# Fitting a helical minibinder to a YEATS domain

A site built from loops and strands poses a mixed chemical problem. A binder must cover exposed aromatic and aliphatic side chains, yet any backbone group or carboxylate that it shields from water needs a new polar partner. Here the site belongs to the YEATS domain of transcription initiation factor TFIID subunit 14 from Schizosaccharomyces pombe, and the binder is a helical protein of 79 residues.

Target sequence: MTTVKRTVRLITDQNVLPGGEAAVLNDQSFPVREWSIKLVCLNPQGEETDASFVDRVTYKLHPTFQNPTRTIRKPPFQIKEQGWGEFEMEIIIYYADKGGEHRFLHYLHFQQEHYHEDIELNINATRPGLLKALTAT

Starting binder sequence: GREVRRRAERVLREAHALVEEVYRSPSGKPTPAQRRRMRRYRRELAELAGYFESRDPRLSRRLRAAGFWLAMLAKYLEQ

Modelled complex:
């Protein structure tokens, strides 16, 4: 049996962008926000650590963003953007040594300034480089 | 319930695809046919959002966000 379980945490932060920019629709104002998303791993004690077994994370943003497919290769795989609209994105976590990936949908919302989602990954650890990354301290 | 949820997910997918279709077009502007589709989706998304408001508030928010994006794009792409 070569399946390994890991818990990763997707962390979202957002705040209204200083300077008062807003989109207006039907006499309603929707302020521009700056937001960020990053990915960390949880150790057995629940502490946040780098997800070193992850090769890269791809964020597929709303089609109205410039270059909406963004790939980040360094922990904590952080993306930062600005916008007035909530939307659903696809996120793809690629494992080291071409060891597979995990795809899921993330709803970017502005109901909280800071929130997270914990995701249990079931990783096929047959690739030598991935197994090494999963067993490294 | 289940069939209305399936319709909501289909409309969400189709509305997102329409945004991408318009964005990828040579002009970046919706054709008259696309404008009619945008208006139809906006109405359907609003109806579905209302249906789910008390039944599944998270799905309702997703539906309203999709309708909002269509309205904003219609406003800013029609100029």
């Amino acid at each position: 049996m070569t399946t390994v379980k890991r818990t990763v945490r997707l962390i979202t932060d957002q705040n209204v962008l200083p300077g008062g920019e807003a989109a207006v629709l039907n006499d309603q104002s929707f302020p521009v926000r700056e937001w960020s998303i990053k990915l960390v791993c949880l150790n057995p004690q629940g502490e946040e650590t780098d997800a070193s077994f992850v090769d890269r994370v791809t964020y597929k943003l709303h089609p109205t963003f410039q270059n909406p497919t963004r790939t980040i290769r360094k922990p904590p795989f952080q993306i930062k953007e600005q916008g007035w609209g909530e939307f659903e994105m696809e996120i793809i976590i690629y494992y080291a040594d071409k060891g597979g990936e995990h795809r899921f949908l993330h709803y970017l919302h502005f109901q909280q300034e800071h929130y997270h989602e914990d995701i249990e990954l079931n990783i096929n650890a047959t690739r030598p480089g991935l197994l090494k990354a999963l067993t490294a301290t | 319930g289940r069939e209305v949820r399936r319709r909501a997910e289909r409309v969400l997918r189709e509305a997102h695809a329409l945004v991408e279709e318009v964005y990828r077009s040579p002009s970046g502007k919706p054709t008259p046919a696309q404008r009619r589709r945008m208006r139809r989706y906006r109405r359907e998304l609003a109806e579905l959002a209302g249906y789910f408001e008390s039944r599944d508030p998270r799905l309702s928010r997703r539906l309203r966000a999709a309708g909002f994006w269509l309205a904003m794009l219609a406003k800013y792409l029609e100029q």

All structures and outcomes here are model predictions, untested by experiment.

In the starting design, binder helix 1 rests on target Pro63 and Thr64. Helix 3 spans a longer stretch, from target Glu88 and Tyr107, past Trp84, to Leu25. Every mutation is in the binder, and each variant is built from the best design so far and compared with it.

## The contact faces of helices 1 and 3

For the variant with Glu20 to Phe, Tyr23 to Trp and Tyr76 to Leu, the predicted strength of binding shrinks. Originally, binder Glu20 lies against target Pro63 and binder Tyr23 against target Thr64, while binder Tyr76 grazes target Ala23 and Val24. The variant has no reliable modelled pose, so its new contacts are unknown. Larger rings may fit poorly over this target loop.

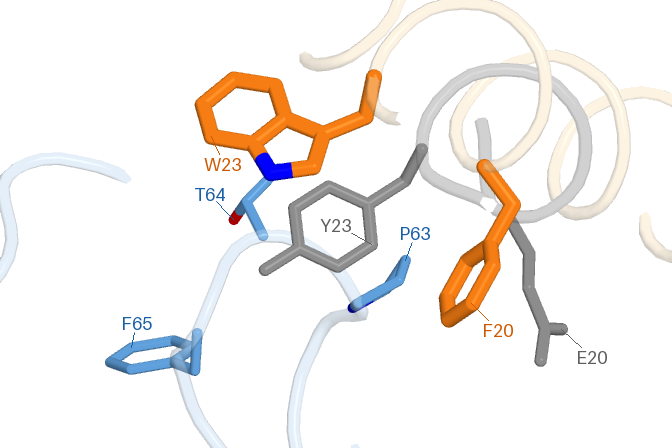
Binder Tyr23 to Trp and Glu20 to Phe, with old side chains in gray, new ones in orange, and target Pro63, Thr64 and Phe65 in blue. Each close-up shows one of several predicted models, with close polar atoms joined by dashes; the text goes by what most predictions agree on, which may be fewer bonds.

If you change Arg5 to Glu, Tyr23 to Arg and Phe68 to Arg, predicted binding goes down. Binder Arg5 has no lasting contact, but Tyr23 covers target Thr64, and binder Phe68 sits among target Leu25, Phe30 and Trp84. The new complex is too uncertain to read. A plausible cost is the charge at position 68, since a nonpolar patch offers arginine little in exchange for its water.

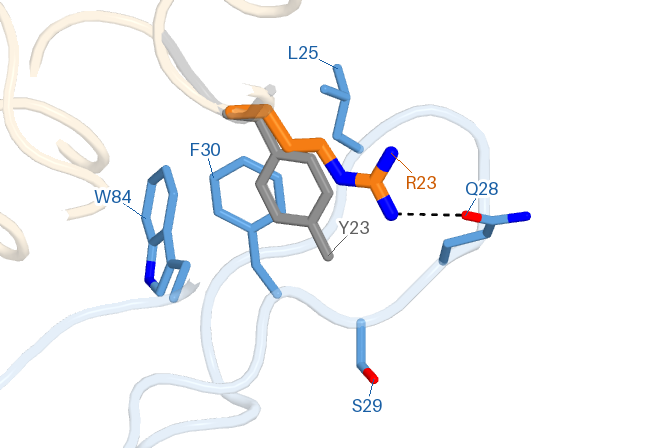
Binder Tyr23 to Arg, shown with target Leu25, Gln28, Ser29, Phe30 and Trp84.

With Arg62 to Phe and Ala71 to Val, the binder is expected to bind less strongly. Binder Arg62 forms a salt bridge with target Glu88 and leans on target Tyr107, while binder Ala71 meets target Leu25. No dependable pose emerges afterward. Phenylalanine cannot pair with a carboxylate, which may explain the loss, although the valine could also contribute.

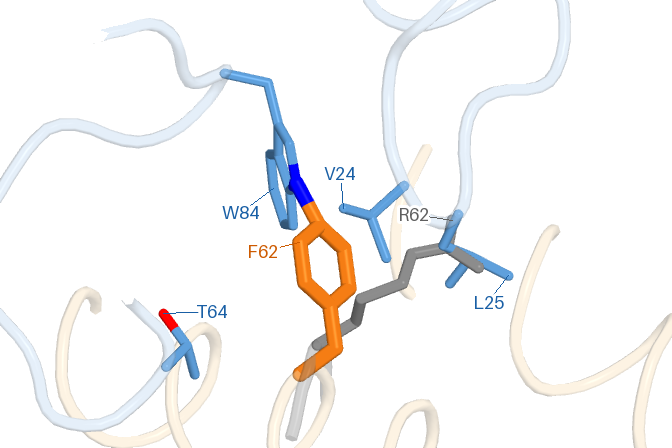
Binder Arg62 to Phe, shown with target Val24, Leu25, Thr64 and Trp84.

For the variant with Arg62 to Leu, Gly67 to Arg and Phe68 to Gln, computed binding weakens. Binder Gly67 has no regular target partner, but the other mutations remove the charge facing target Glu88 and the ring against target Leu25, Phe30 and Trp84. Either loss could matter, and the variant cannot be placed well enough to separate them.

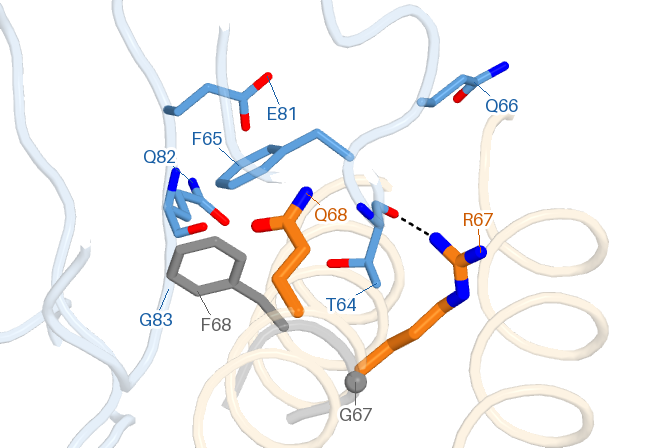
Binder Phe68 to Gln and Gly67 to Arg, shown with target Thr64, Phe65, Gln66 and Glu81 through Gly83.

## The surface around target Trp84

If you change Trp69 to Tyr and Met72 to Asn, modelled binding goes down. Binder Trp69 nestles among target His62, Thr64, Trp84 and Gly85 and hydrogen bonds to the backbone of target Glu86. Binder Met72 covers target Ala23, Leu25 and Trp84. The new pose is uncertain, but a smaller ring and a short amide probably leave this surface less well filled.

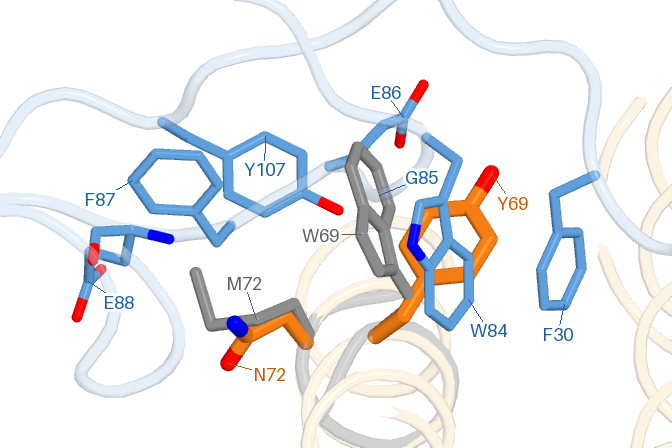
Binder Trp69 to Tyr and Met72 to Asn, shown with target Phe30, Trp84 through Glu88, and Tyr107.

Edited by Arg5 to Glu, Gln34 to Glu and Trp69 to Tyr, the binder is predicted to bind less strongly. Again there is no trustworthy pose. Binder Arg5 and Gln34 have no steady contacts to lose, so suspicion falls on position 69. Tyrosine is aromatic and can donate a hydrogen bond, but its shape may not let it both pack and reach the backbone of target Glu86. The starting design remains the best design so far.

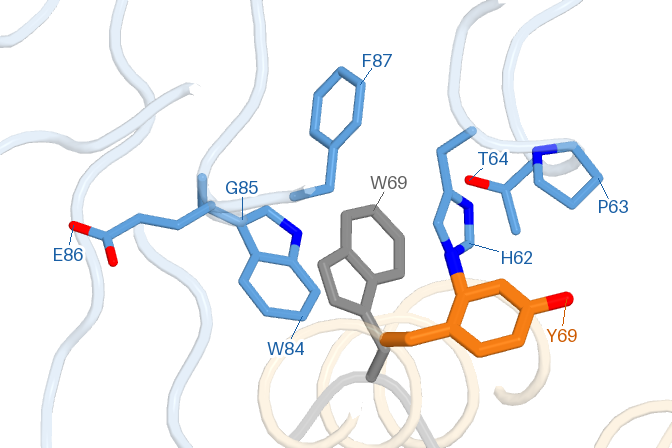
Binder Trp69 to Tyr, shown with target His62, Pro63, Thr64 and Trp84 through Phe87.

For the variant with Met38 to Leu, Ala71 to Leu and Met72 to Tyr, the predicted strength of binding grows greatly. Binder Leu71 keeps alanine's contact with target Leu25 and extends to target Asn26. Binder Tyr72 retains target Leu25 and Trp84 but gives up target Ala23, and binder Leu73 leaves target Thr64. Position 38, in helix 2, has no steady contact before or after. Larger side chains plausibly bury target Leu25 better, though no single mutation can take the credit. All three are carried forward.

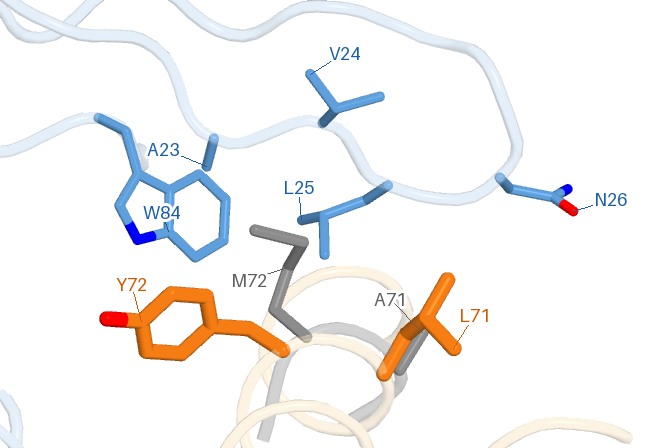
Binder Met72 to Tyr and Ala71 to Leu, shown with target Ala23 through Asn26 and Trp84.

## The loop at target His62 and Pro63

If you change His16 to Met, Val19 to Ile and Tyr76 to Lys, predicted binding goes up slightly. Binder His16 and Val19 touch only target Pro63, whereas their replacements both reach target His62 as well. Position 76 has no lasting contact in either form. The small gain may come from fuller nonpolar coverage of the loop. This variant becomes the best design so far.

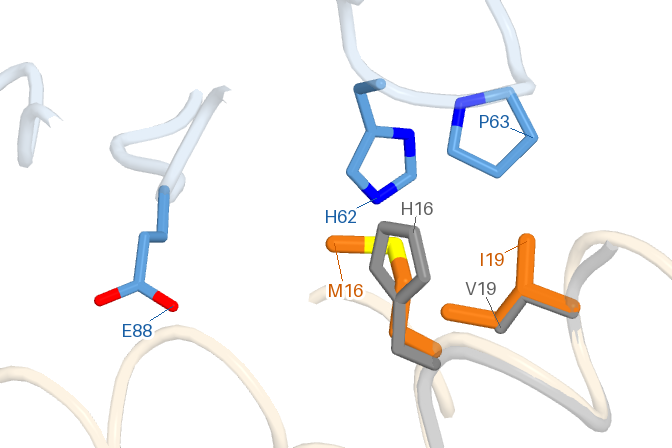
Binder Val19 to Ile and His16 to Met, shown with target His62, Pro63 and Glu88.

With Met16 to Leu, Glu20 to Leu and Trp69 to Ile, the binder is expected to bind far less strongly. Binder Met16 and Glu20 both rest on target Pro63, and binder Met16 and Trp69 both meet target His62. The variant finds no convincing pose. Isoleucine has neither a ring nor a side-chain donor for the backbone of target Glu86, a likely cost, though the helix 1 mutations may add to it.

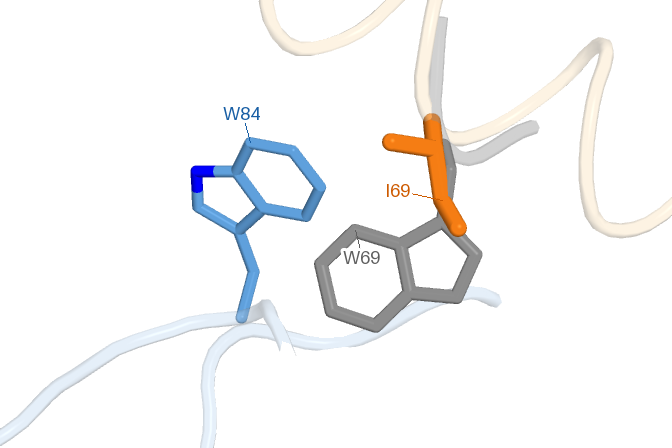
Binder Trp69 to Ile, shown with target Trp84.

## The nonpolar patch and the wider interface

For the variant with Gly50 to Ala and Phe68 to Leu, the computed strength of binding persists at about the same level. Binder Leu68 keeps target Leu25, Phe30 and Trp84 but misses target Gln28, which phenylalanine reaches in the best design so far. Binder Tyr72 gains target Ala23, binder Leu73 regains target Thor64, and binder Leu71 loses target Asn26. Position 50 stays out of the interface. A ring at position 68 seems dispensable here, but neither mutation is kept.

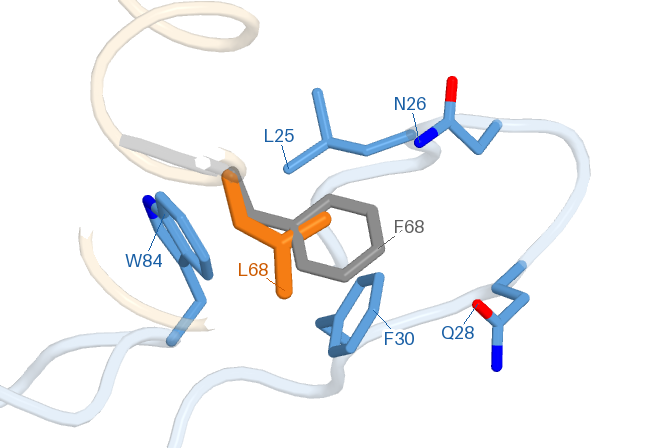
Binder Phe68 to Leu, shown with target Leu25, Asn26, Gln28, Phe30 and Trp84.

If you change Ile19 to Met, Phe68 to Ile and Trp69 to Leu, modelled binding goes down sharply. These mutations alter a contact with target His62 and Pro63 and strip neighbouring rings from target Trp84, leaving no reliable pose. Every replacement is hydrophobic, which suggests that shape, and perhaps the tryptophan's hydrogen bond, matter beyond simple greasiness.

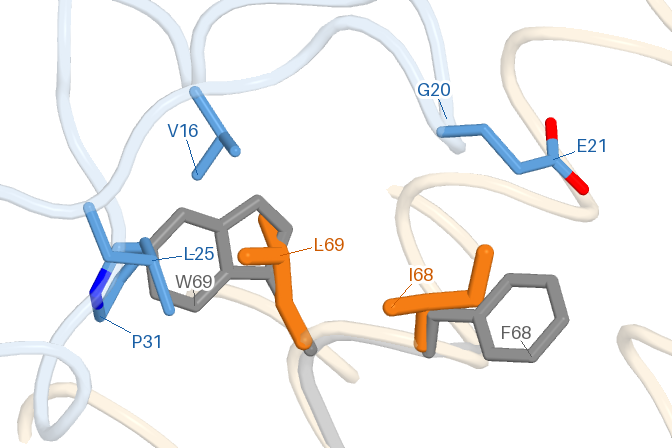
Binder Trp69 to Leu and Phe68 to Ile, shown with target Val16, Gly20, Glu21, Leu25 and Pro31.

Edited by Met16 to His, Ile19 to Val and Phe68 to Leu, the binder is predicted to bind much less strongly. Binder positions 16 and 19 lose target His62, binder Leu68 holds only target Phe30, and binder Leu71 leaves target Leu25. Binder Arg61 gains hydrogen bonds with target Tyr107 and Gln111, apparently without making up the difference. Since leucine at 68 is tolerated in the earlier variant, its fit may depend on support from helix 1.

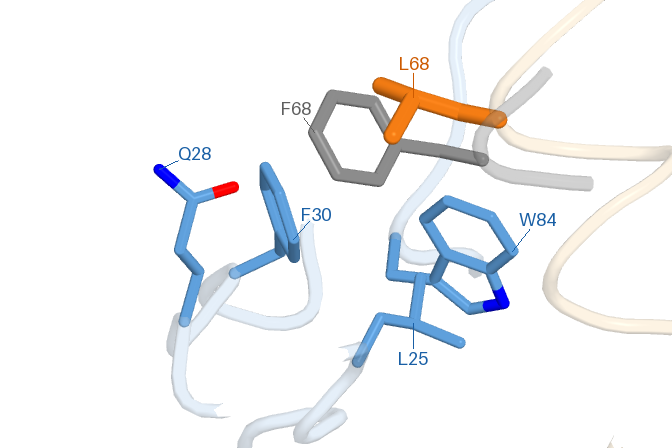
Binder Phe68 to Leu, shown with target Leu25, Gln28, Phe30 and Trp84.

For the variant with Ile19 to Thr and Arg61 to Phe, the predicted strength of binding shrinks. Binder Thr19 keeps target Pro63 but loses target His62. Binder Arg61 forms a salt bridge with target Glu86 and touches target Gln111, whereas phenylalanine merely lies against the glutamate. Binder Trp69, Tyr72 and Lys75 pick up target Phe87, Thr64 and Leu25, respectively, but the lost charge pair and thinner loop coverage probably outweigh these additions.

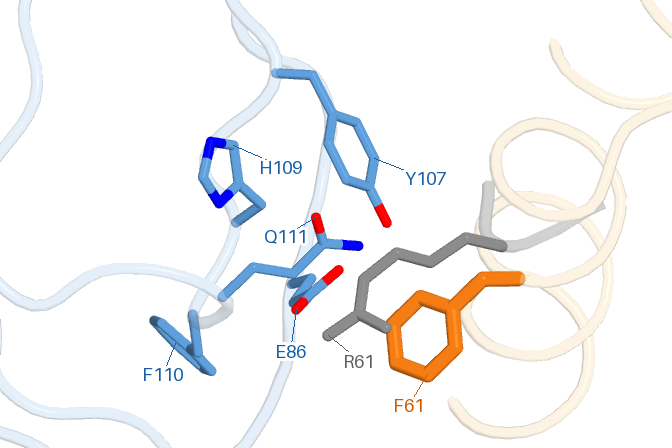
Binder Arg61 to Phe, shown with target Glu86, Tyr107, His109, Phe110 and Gln111.

If you change Phe68 to Leu and Leu73 to Val, predicted binding goes up. Binder Leu68 again lets go of target Gln28 while holding target Leu25, Phe30 and Trp84. Binder Val73 just brushes target Thor64, where leucine has no steady contact. These small differences do not readily explain the gain. The smaller pair may let helix 3 settle more comfortably, and both are carried forward.

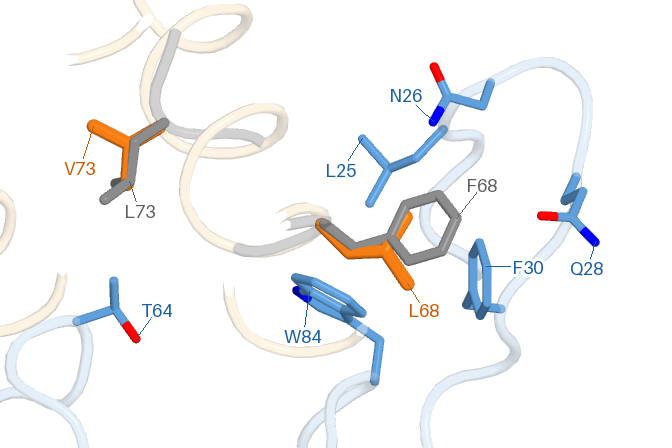
Binder Phe68 to Leu and Leu73 to Val, shown with target Leu25, Asn26, Gln28, Phe30, Thr64 and Trp84.

## The middle of helix 3

With Arg42 to Thr, Ala65 to Tyr and Val73 to His, the binder is expected to bind far less strongly. Binder Ala65 touches only target Glu86, while tyrosine also spreads over target Phe30, Trp84 and Gly85. Position 42 loses a faint contact with target Asn26, and position 73 still skims target Thor64. Other contacts appear, including a hydrogen bond from binder Arg64 to target Gln28, but binder Ile19, Trp69 and Leu71 lose target His62, Thor64 and Leu25, respectively. The added bulk may pry the binder out of a better fit.

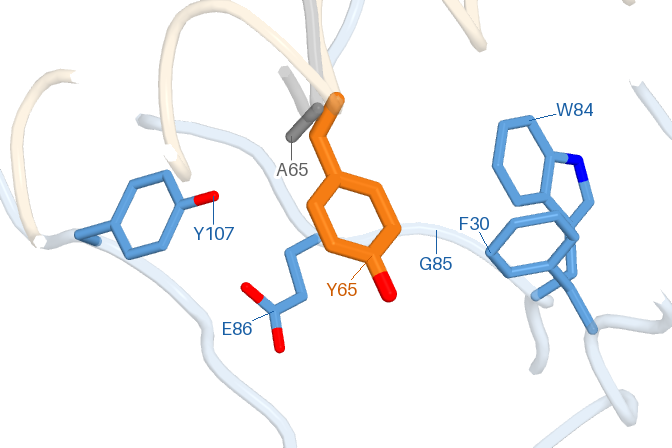
Binder Ala65 to Tyr, shown with target Phe30, Trp84, Gly85, Glu86 and Tyr107.

For the variant with Leu68 to Gln, Leu71 to Ala and Tyr72 to Asn, computed binding falls steeply. All three original side chains lie on target Leu25, and those at 68 and 72 also cover target Trp84. No credible pose remains, probably because amides and a methyl group make a poor cover for this nonpolar patch.

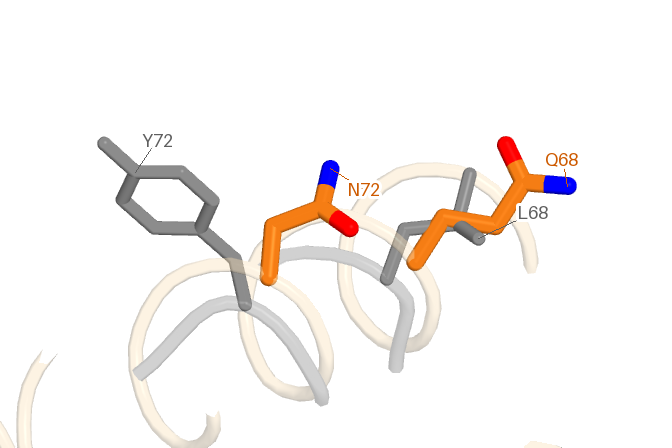
Binder Leu68 to Gln and Tyr72 to Asn, with no target residue drawn.

If you change Gly50 to Ala and Leu70 to Asp, predicted binding goes down a great deal. Neither original residue has a steady target contact, and the new pose is unreliable, so contacts offer no explanation. Alanine at 50 appears earlier without evident harm, which points toward the aspartate. It is a poor helix former, and its charge may disrupt the binder's own packing.

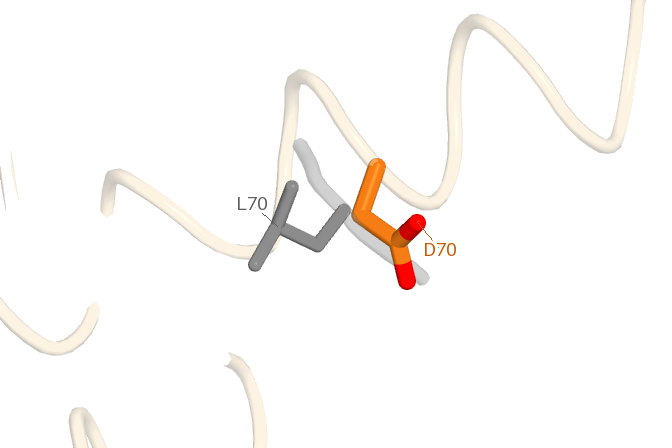
Binder Leu70 to Asp, with no target residue drawn.

## The whole interface

The best design overall is the variant that adds Phe68 to Leu and Leu73 to Val. It also carries His16 to Met, Val19 to Ile, Met38 to Leu, Ala71 to Leu, Met72 to Tyr and Tyr76 to Lys. Its interface is modelled with confidence, and it is predicted to bind far more strongly than the starting design.

Final binder sequence: GREVRRRAERVLREAMALIEEVYRSPSGKPTPAQRRRLRRYRRELAELAGYFESRDPRLSRRLRAAGLWLLYVAKKLEQ

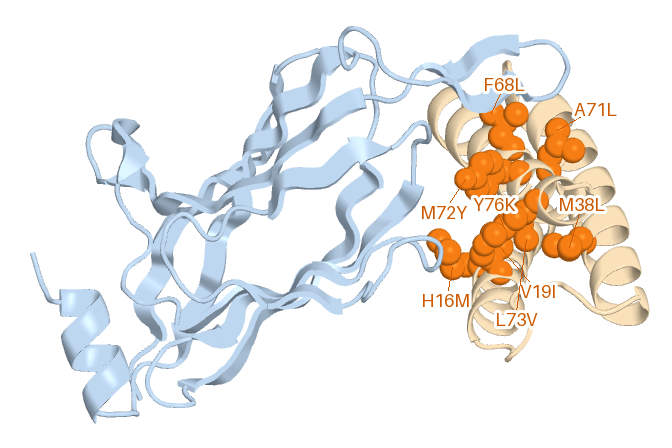
The whole final complex, with the target in pale blue, the binder in pale orange, and side chains that differ from the start as orange spheres.

The predictions favor tryptophan at binder position 69, set among target His62, Thr64, Trp84 and Gly85 and hydrogen bonded to the backbone of target Glu86. Beside it, they favor substantial hydrophobic side chains over target Leu25, Phe30 and Trp84: leucine or phenylalanine at binder position 68, leucine at 71 and tyrosine at 72. On helix 1, binder Met16 and Ile19 cover target His62 and Pro63, with binder Glu20 and Tyr23 continuing along that loop. Arginines at binder positions 61 and 62 answer the charges of target Glu86 and Glu88, and modest side chains, alanine at 65 and valine at 73, appear to suit the fit of helix 3.

The predictions disfavor replacing the tryptophan, putting charges or amides on the nonpolar patch, trading the arginines for hydrophobic residues, crowding position 65 and placing an acid at 70. Because the mutations come in groups, each preference is an inference from combinations.